The target is a putative chemotaxis protein, CheX, from Eubacteriales, and the sequence used here may be a single domain of it. The binder is a nanobody of 117 residues. All structures and binding effects described below come from computation, and none has been measured in a laboratory.

Target sequence: MGKITKAIWQIIIRGGITMKAEYVNPFLQAFDNVAQQVINIKPEKGRLYVKEGSTKSGDVAITIGVTGDLSGSVVLNMSEDAAKFIASKMMFGMEVKELDDMAKSAISELGNMVAGNSASFFMNIGKNINITPPSLYTGKNMTIYAYKGKALCVPMNIGNETIEIDISVS

Starting nanobody: QVQLVESGGGLVQAGGSLRLSCAASGITNSSVMTAWYRQDPGKQRALVARIFSSGITSYDDSVKGRFTISRDNAKNTVHLQMNSLKPEDTAVYYCNALAFAGMQQYWGQGTQVTVSS

Structure prediction before any mutation:
């Protein structure tokens, strides 16, 4: 994933997003890397789209603030079932019946890994960024106000589950 | 450069205890996920215990209630307290760290634990 695909480029232009396309790849590469190493699944991108203002959340959201050479936020958005699946993979395949404190900690660790690995990819393109500790939100019918303006939304399929990566940085 | 050095292994009678230590250099505990693995002759390394960067711990079912993973951020060490040891706990134990920045894994050289009947 060294380049934005033509489809992603077209969505950015049609959506009126002011974010540079090259600022998307580091987050996608980091997620891909983390998923493969920690969950042992190669994620597959779904159909990209644009959101404005806020995001309707699934049951679980991780917010990551970005500062430095770039400013904005990234949101990892998923269902409770997706969160349990991921937590189980991170904990030796242990069955996760409830999204308890242990499972929530595993999901927060996923956020930390994506954030840290993203910072490395940005450094490789000459950008120094700082990342906030991830904030974890759980609930039903949540609306997350994590960014202003528009975000590029990238569904990532992991087995039978999906994590959506919402990117709003400039 | 990153180095992990295990210590604390040895020979102990069944029912006894050992405390393994993993000293890290070149990385800090707050930017890694650390684990203990074991390896039996002719088998792949198996995950025994993990400590997340948050401090939350997870254990293989065979060691729950007997083993405790912990860390000391001031000394940059991770420990495995092994109580109520059984002969089947005999193995080489390895410290493992996953660094978030590069998603790179690091391994120590291993320390032998032998539990006699």
């Amino acid at each position: 994933m060294g380049k934005i695909t033509k489809a992603i480029w077209q969505i950015i232009i049609r959506g009126g997003i002011t974010m540079k396309a090259e600022y998307v790849n580091p987050f996608l590469q980091a997620f891909d890397n983390v998923a493969q190493q920690v969950i042992n699944i190669k994620p597959e991108k779904g159909r990209l789209y644009v959101k404005e203002g806020s995001t309707k959340s699934g049951d679980v959201a991780i917010t990551i603030g970005v500062t430095g050479d770039l400013s904005g936020s990234v949101v990892l958005n998923m269902s409770e079932d997706a969160a349990k699946f991921i937590a189980s993979k991170m904990m030796f395949g242990m069955e996760v019946k409830e999204l308890d404190d242990m499972a929530k900690s595993a999901i927060s660790e996923l956020g930390n890994m994506v954030a840290g690995n993203s910072a490395s990819f940005f450094m490789n393109i000459g950008k120094n960024i700082n990342i906030t500790p991830p904030s974890l939100y759980t609930g039903k019918n949540m609306t997350i106000y994590a960014y202003k303006g528009k975000a590029l939304c990238v569904p990532m399929n992991i087995g039978n589950e999906t994590i959506e990566i919402d990117i709003s940085v400039s | 450069q990153v180095q992990l050095v295990e210590s604390g292994g040895g020979l102990v009678q069944a029912g006894g205890s050992l405390r393994l230590s993993c000293a890290a250099s070149g990385i800090t505990n707050s930017s890694v996920m650390t684990a203990w693995y074991r390896q039996d002759p002719g088998k792949q390394r198996a995950l025994v215990a993990r400590i997340f960067s948050s401090g939350i711990t997870s254990y293989d079912d065979s060691v729950k209630g007997r083993f405790t993973i912990s860390r000391d951020n001031a000394k940059n060490t991770v420990h495995l307290q092994m109580n109520s040891l059984k002969p089947e706990d005999t193995a080489v134990y390895y410290c493992n760290a996953l660094a978030f920045a590069g998603m790179q894994q690091y391994w120590g050289q291993g320390t032998q634990v032998t539990v006699s009947s």

Residues are numbered sequentially along each chain, with no antibody numbering scheme. The site is mostly helical, with a loop carrying target M91, F92 and M94 at one side. In the starting model, the nanobody's L47, R50 and S58 lie against target F92. In CDR2, F52 rests on target M91, A106 and E109, S53 hydrogen bonds to E109, and I56 covers M102 and S105. In CDR3, F100 lies over target E109, N112 and M113, the backbone of F100 and A101 bonds to N117, and M103 reaches across to N33, V34 and Q37.

Each mutant is made from, and compared with, the best design so far, called the parent sequence. All swaps are in the nanobody.

## Mutant 1: positions 56 and 58

I56F/S58A is predicted to improve binding. In CDR2, F56 keeps the isoleucine's contacts with target M102 and S105 and extends to D101. A58 sits against target M91 and F92, as the serine did. A broader side chain at 56 may cover more surface, and removing a hydroxyl at 58 plausibly suits its nonpolar neighbours, but the two effects cannot be separated here. Both swaps enter the parent sequence.

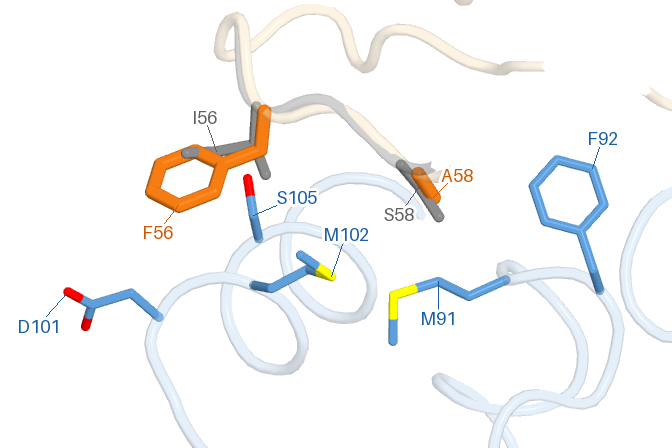
I56F/S58A beside target M91, F92, D101, M102 and S105, with old side chains in gray, new ones in orange and target residues in blue. In every panel, a dashed line is a polar contact in that particular model; the text counts only contacts that most of the models share.

## Mutant 2: positions 53, 54, 100 and 102

With S53R/S54Q/F100L/G102L, the modelled interface deteriorates sharply. The nanobody cannot be placed reliably, so the new contacts are unknown. In the parent sequence, S53 bonds to target E109 through both backbone and side chain, S54 bonds to S105, F100 covers E109, N112 and M113, and G102 only grazes the target. Disturbing CDR2 and CDR3 together may be too much, though no single swap can be blamed. None is kept.

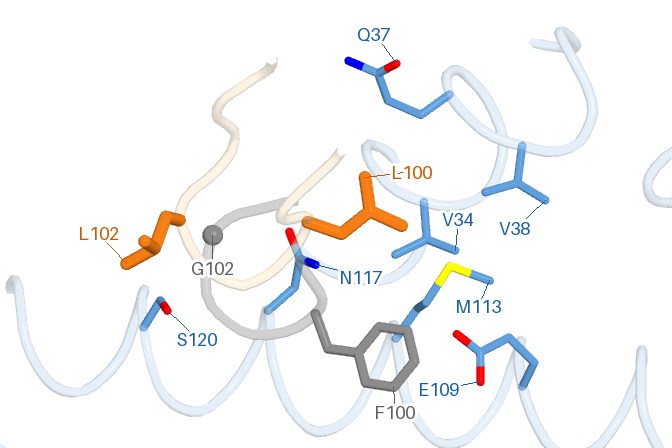
The F100L and G102L swaps with target V34, Q37, V38, E109, M113, N117 and S120.

## Mutant 3: positions 54, 57, 59 and 103

S54Q/T57R/Y59V/M103V is expected to reduce affinity greatly, and it yields no dependable model of the complex. The nanobody's T57 and Y59 had only marginal contacts, whereas S54 bonded to target S105 and M103 spanned N33, V34, Q37, M113 and N117. A short, branched valine probably cannot match methionine's reach, but the other swaps may contribute. The parent sequence stands.

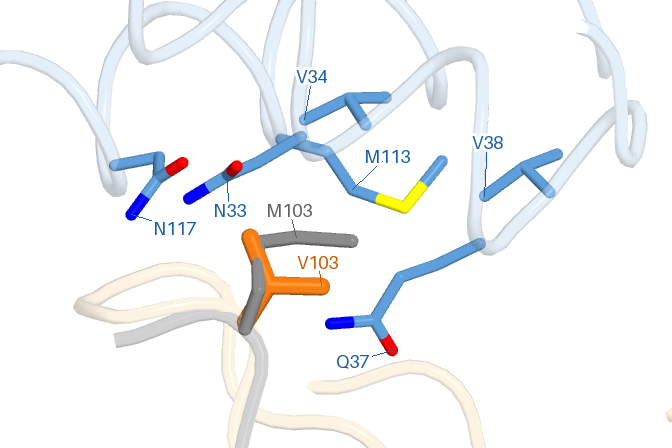
M103V among target N33, V34, Q37, V38, M113 and N117.

## Mutant 4: positions 53, 54, 59 and 105

S53I/S54T/Y59F/Q105I is predicted to impair binding severely, leaving the nanobody's position uncertain. Its Y59 and Q105 were at the fringe of the interface, while the two serines bonded to target E109 and S105. Isoleucine has no hydroxyl to offer, and threonine adds a branch next to the backbone, so crowding of this CDR2 turn is one possible cause. The mutant is set aside.

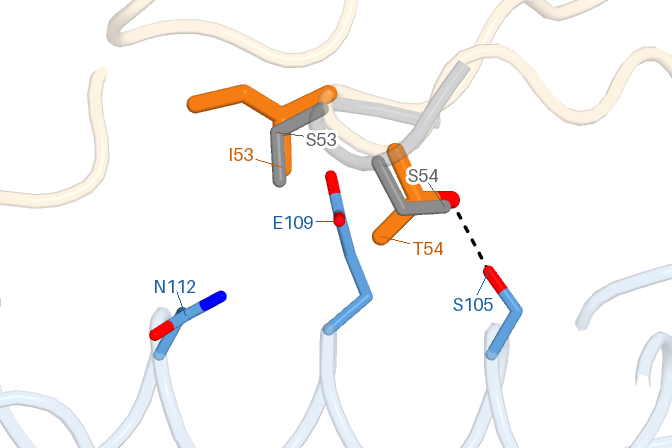
The S53I and S54T swaps near target S105, E109 and N112.

## Mutant 5: position 53

S53I alone is expected to reduce affinity. I53 retains the backbone bond to target E109, but its side chain merely rests against the glutamate where serine made a hydrogen bond. Elsewhere, the bond from nanobody S54 to target S105 and that from A101 to N117 disappear, and new contacts with target M91, M113 and S120 do not compensate. A carboxylate is likely better served by a small hydrogen bond donor than by a hydrocarbon. The loss is smaller than in mutant 4, which implicates the other swaps there too. S53 stays.

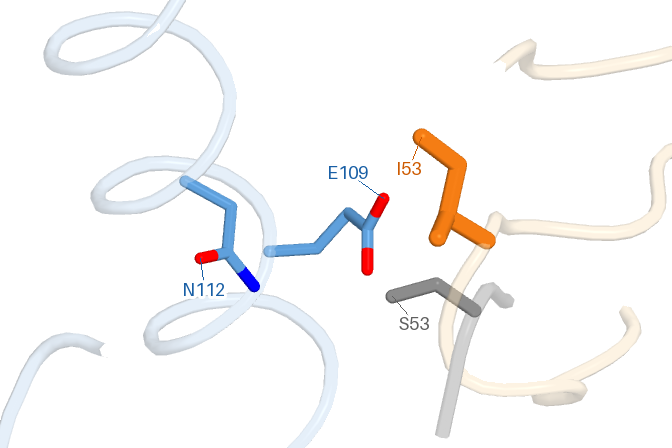
S53I next to target E109 and N112.

## Mutant 6: positions 53 and 103

The modelled interface deteriorates badly with S53H/M103L. H53 keeps only the backbone bond to target E109: although histidine can donate a hydrogen bond, it does not take over the serine's role here. L103 preserves most of the methionine's contacts but loses target M113, perhaps because leucine is shorter and less flexible. Either loss could matter, and neither swap is carried forward.

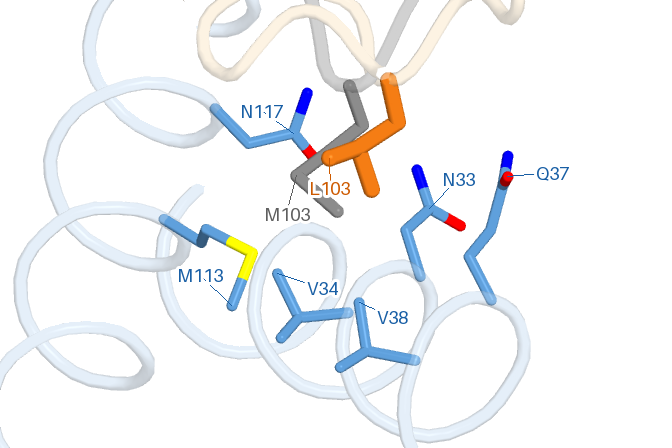
M103L with target N33, V34, Q37, V38, M113 and N117.

## Mutant 7: positions 53, 54, 59 and 103

S53A/S54W/Y59A/M103V is predicted to impair binding heavily, and no trustworthy binding pose emerges. The swaps remove the hydroxyls that bonded to target E109 and S105, put a bulky tryptophan in the CDR2 turn, and shorten both the peripheral Y59 and the widely engaged M103. Their shares of the damage are unknown. The parent sequence is unchanged.

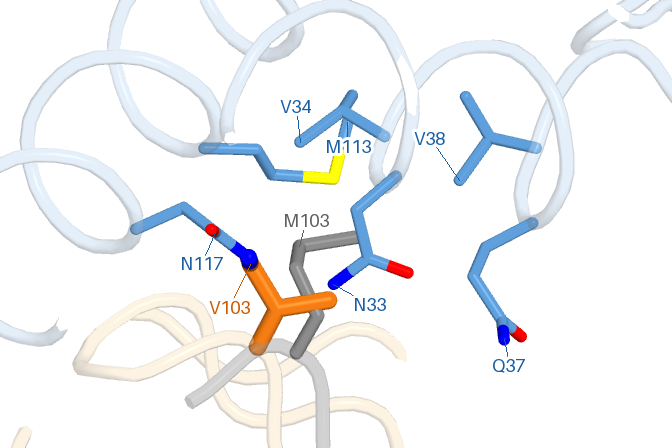
The M103V swap alongside target N33, V34, Q37, V38, M113 and N117.

## Mutant 8: position 56

F56L leaves predicted binding about the same. Leucine still covers target M102 and S105, and it touches A106 in place of D101. The bond from nanobody S54 to target S105 is lost at no evident net cost. This suggests that position 56 can do its job with a sizeable hydrophobic side chain, aromatic or not. With nothing gained, F56 remains.

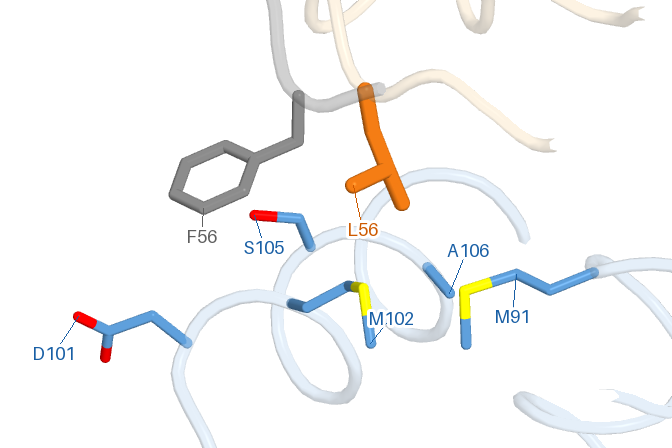
F56L near target M91, D101, M102, S105 and A106.

## Mutant 9: positions 100 and 101

F100H/A101E is expected to reduce affinity. H100 hydrogen bonds to target E109 and still lies on N112 and M113. E101 adds contact with G116, and the backbone bonds to N117 and S120 persist. The contacts alone do not explain the loss. One possibility is that these more polar side chains pay more for leaving water than they recover at the interface. Both swaps are dropped.

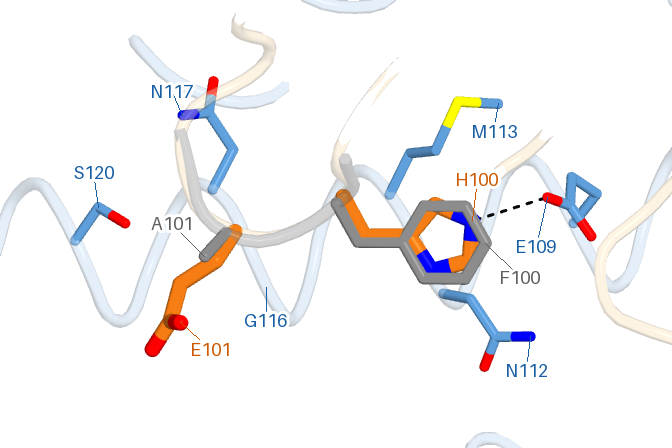
F100H/A101E with target E109, N112, M113, G116, N117 and S120.

## Mutant 10: position 52

F52P is predicted to impair binding drastically, to the point that the complex cannot be modelled with confidence. The phenylalanine lay against target M91 and E109. Proline removes that broad ring and also constrains the backbone just before S53, so lost packing, a distorted CDR2 or both could be responsible. F52 is retained.

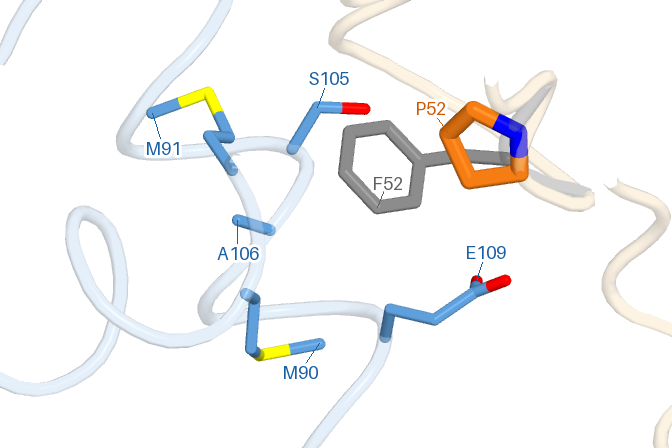
F52P, laid onto the earlier design's pose, with target M90, M91, S105, A106 and E109.

## Mutant 11: position 101

Expected affinity is essentially unchanged by A101S. Like alanine, serine bonds to target N117 and S120 through its backbone, and the added hydroxyl finds no steady partner. This CDR3 position appears to work mainly through its main chain. The parent sequence keeps A101.

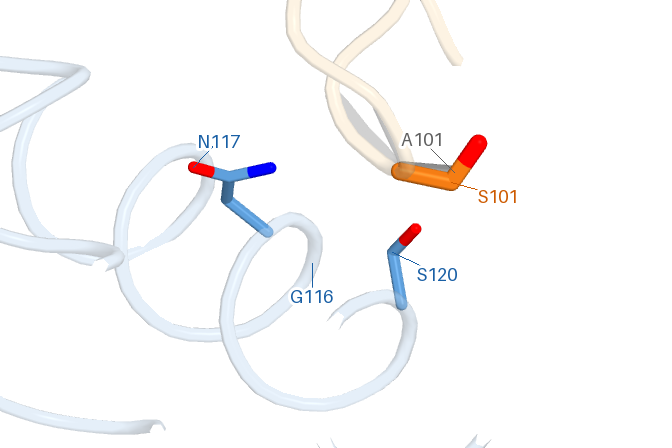
A101S beside target G116, N117 and S120.

## Mutant 12: position 104

The modelled interface improves with Q104E. Neither glutamine nor glutamate makes steady contact with the target at this CDR3 position, and the only addition is that nanobody F52 now touches target S105. The contacts offer little explanation, so an indirect effect of the charge or of loop shape is just a possibility. E104 joins the parent sequence.

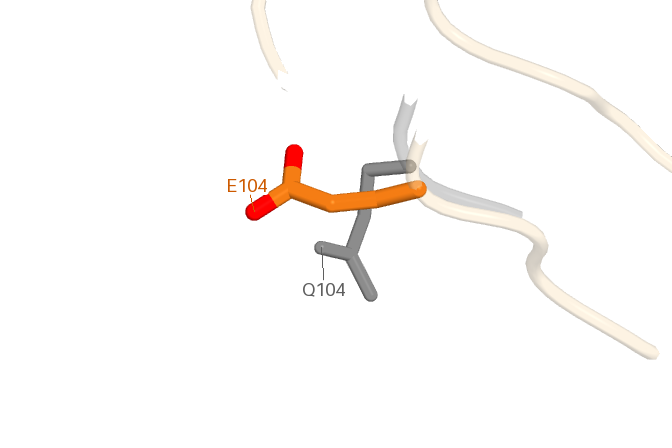
Q104E, with no target residue close enough to be drawn.

## Mutant 13: positions 34, 57, 102 and 105

T34M/T57A/G102S/Q105H is expected to enhance affinity. H105 forms a hydrogen bond with target Q37, which the glutamine only brushed. Nanobody position 34 stays clear of the target, while A57 and S102 remain in marginal contact with M102 and N117 respectively. Elsewhere, F52 gains target M90 and M91 and M103 gains N33, while nanobody M33 leaves E109. The new bond is a plausible contributor, but it is not tested separately. All four swaps are carried forward.

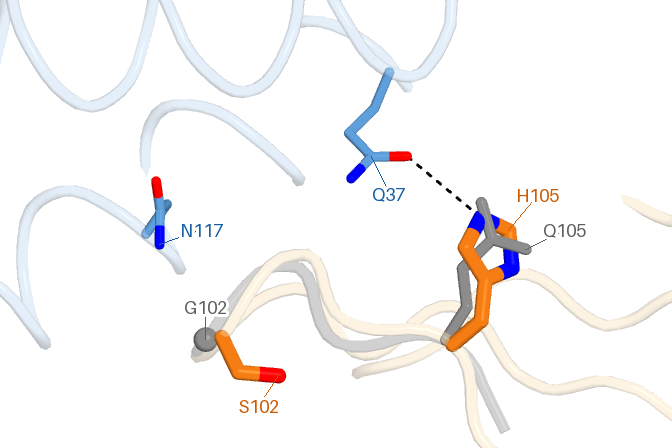
The Q105H and G102S swaps with target Q37 and N117.

## Mutant 14: positions 29 and 32

N29F/V32A is predicted to improve binding. Both positions are in CDR1. Residue 29 has no steady target contact before or after, and A32 gives up the valine's faint touch on target E109. Nanobody F52 also loses target M91, and S53 loses a bond to N112. These contacts do not account for the gain, which might reflect a better-settled CDR1. Both swaps pass into the parent sequence.

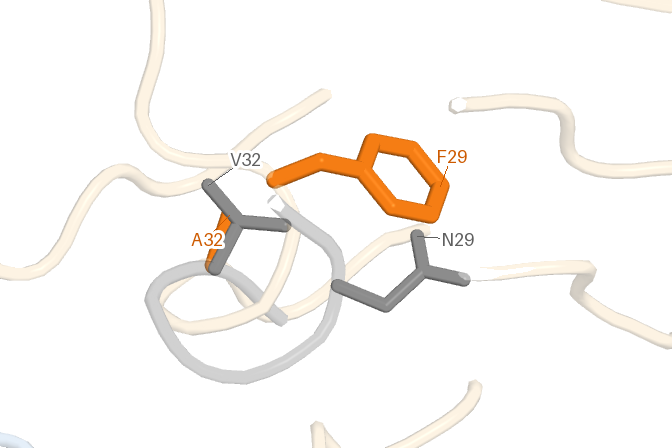
N29F/V32A, with no target residue near enough to be shown.

## Mutant 15: positions 53 and 101

S53G/A101I is expected to reduce affinity steeply. G53 loses its hydrogen bonding to target E109 and hardly meets it, whereas I101 keeps the backbone bonds to N117 and S120 and adds packing on S120. CDR2 appears to shift: F52 leaves target S105 and A106 for M113, S54 loses its bond to S105, and R50 gains contacts with V38 and M90. Losing the E109 anchor is the likelier cause, though A101I is not tested alone. Neither swap is kept.

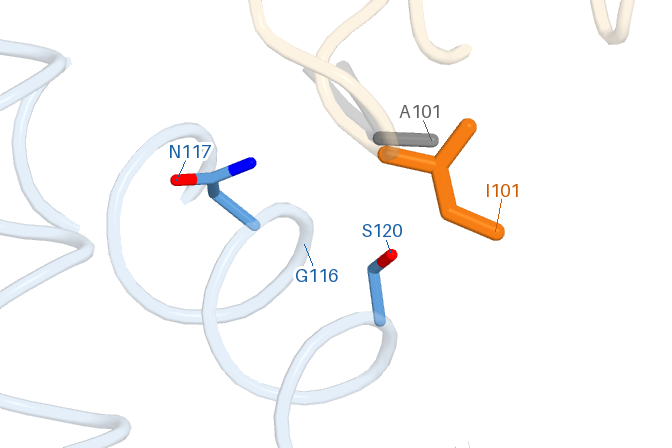
A101I next to target G116, N117 and S120.

## The resulting design

The best design is mutant 14, which differs from the start by N29F/V32A/T34M/I56F/T57A/S58A/G102S/Q104E/Q105H. It is predicted to bind far better than the starting nanobody, and its interface is modelled with confidence.

Final nanobody: QVQLVESGGGLVQAGGSLRLSCAASGITFSSAMMAWYRQDPGKQRALVARIFSSGFAAYDDSVKGRFTISRDNAKNTVHLQMNSLKPEDTAVYYCNALAFASMEHYWGQGTQVTVSS

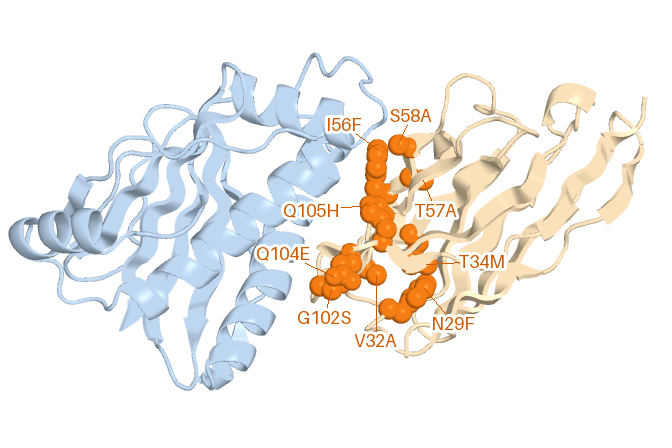
The whole final complex, with the target in pale blue, the nanobody in pale orange and the side chains that differ from the start as orange spheres.

## What this target wants

In CDR2, the predictions favor a phenylalanine at 52, lying across target M90, S105, A106 and E109, followed by a serine at 53 that bonds to E109 through backbone and hydroxyl. S54 bonds to target S105, although one mutant tolerates losing that bond. Position 56 accepts phenylalanine or leucine over target M102. Alanine fits at 58 against M91 and F92, with nanobody L47, R50 and D60 also gathered around F92.

In CDR3, the favored arrangement has F100 over target E109, N112 and M113, and a small alanine or serine at 101 whose backbone bonds to N117 and S120. A long, flexible M103 spans the surface from target N33 to M113, and H105 bonds to Q37. The side-chain preferences at 100, 103 and 105 are less certain, because these positions change only alongside others.

The predictions argue against proline at 52 and against replacing S53, since every mutant that alters this serine fares worse. They also discourage combined swaps that disturb S54, F100 or M103. The predicted gains come from leaving these residues intact while changing their surroundings, including CDR1 and position 104, where the swapped side chains make no steady contact with the target.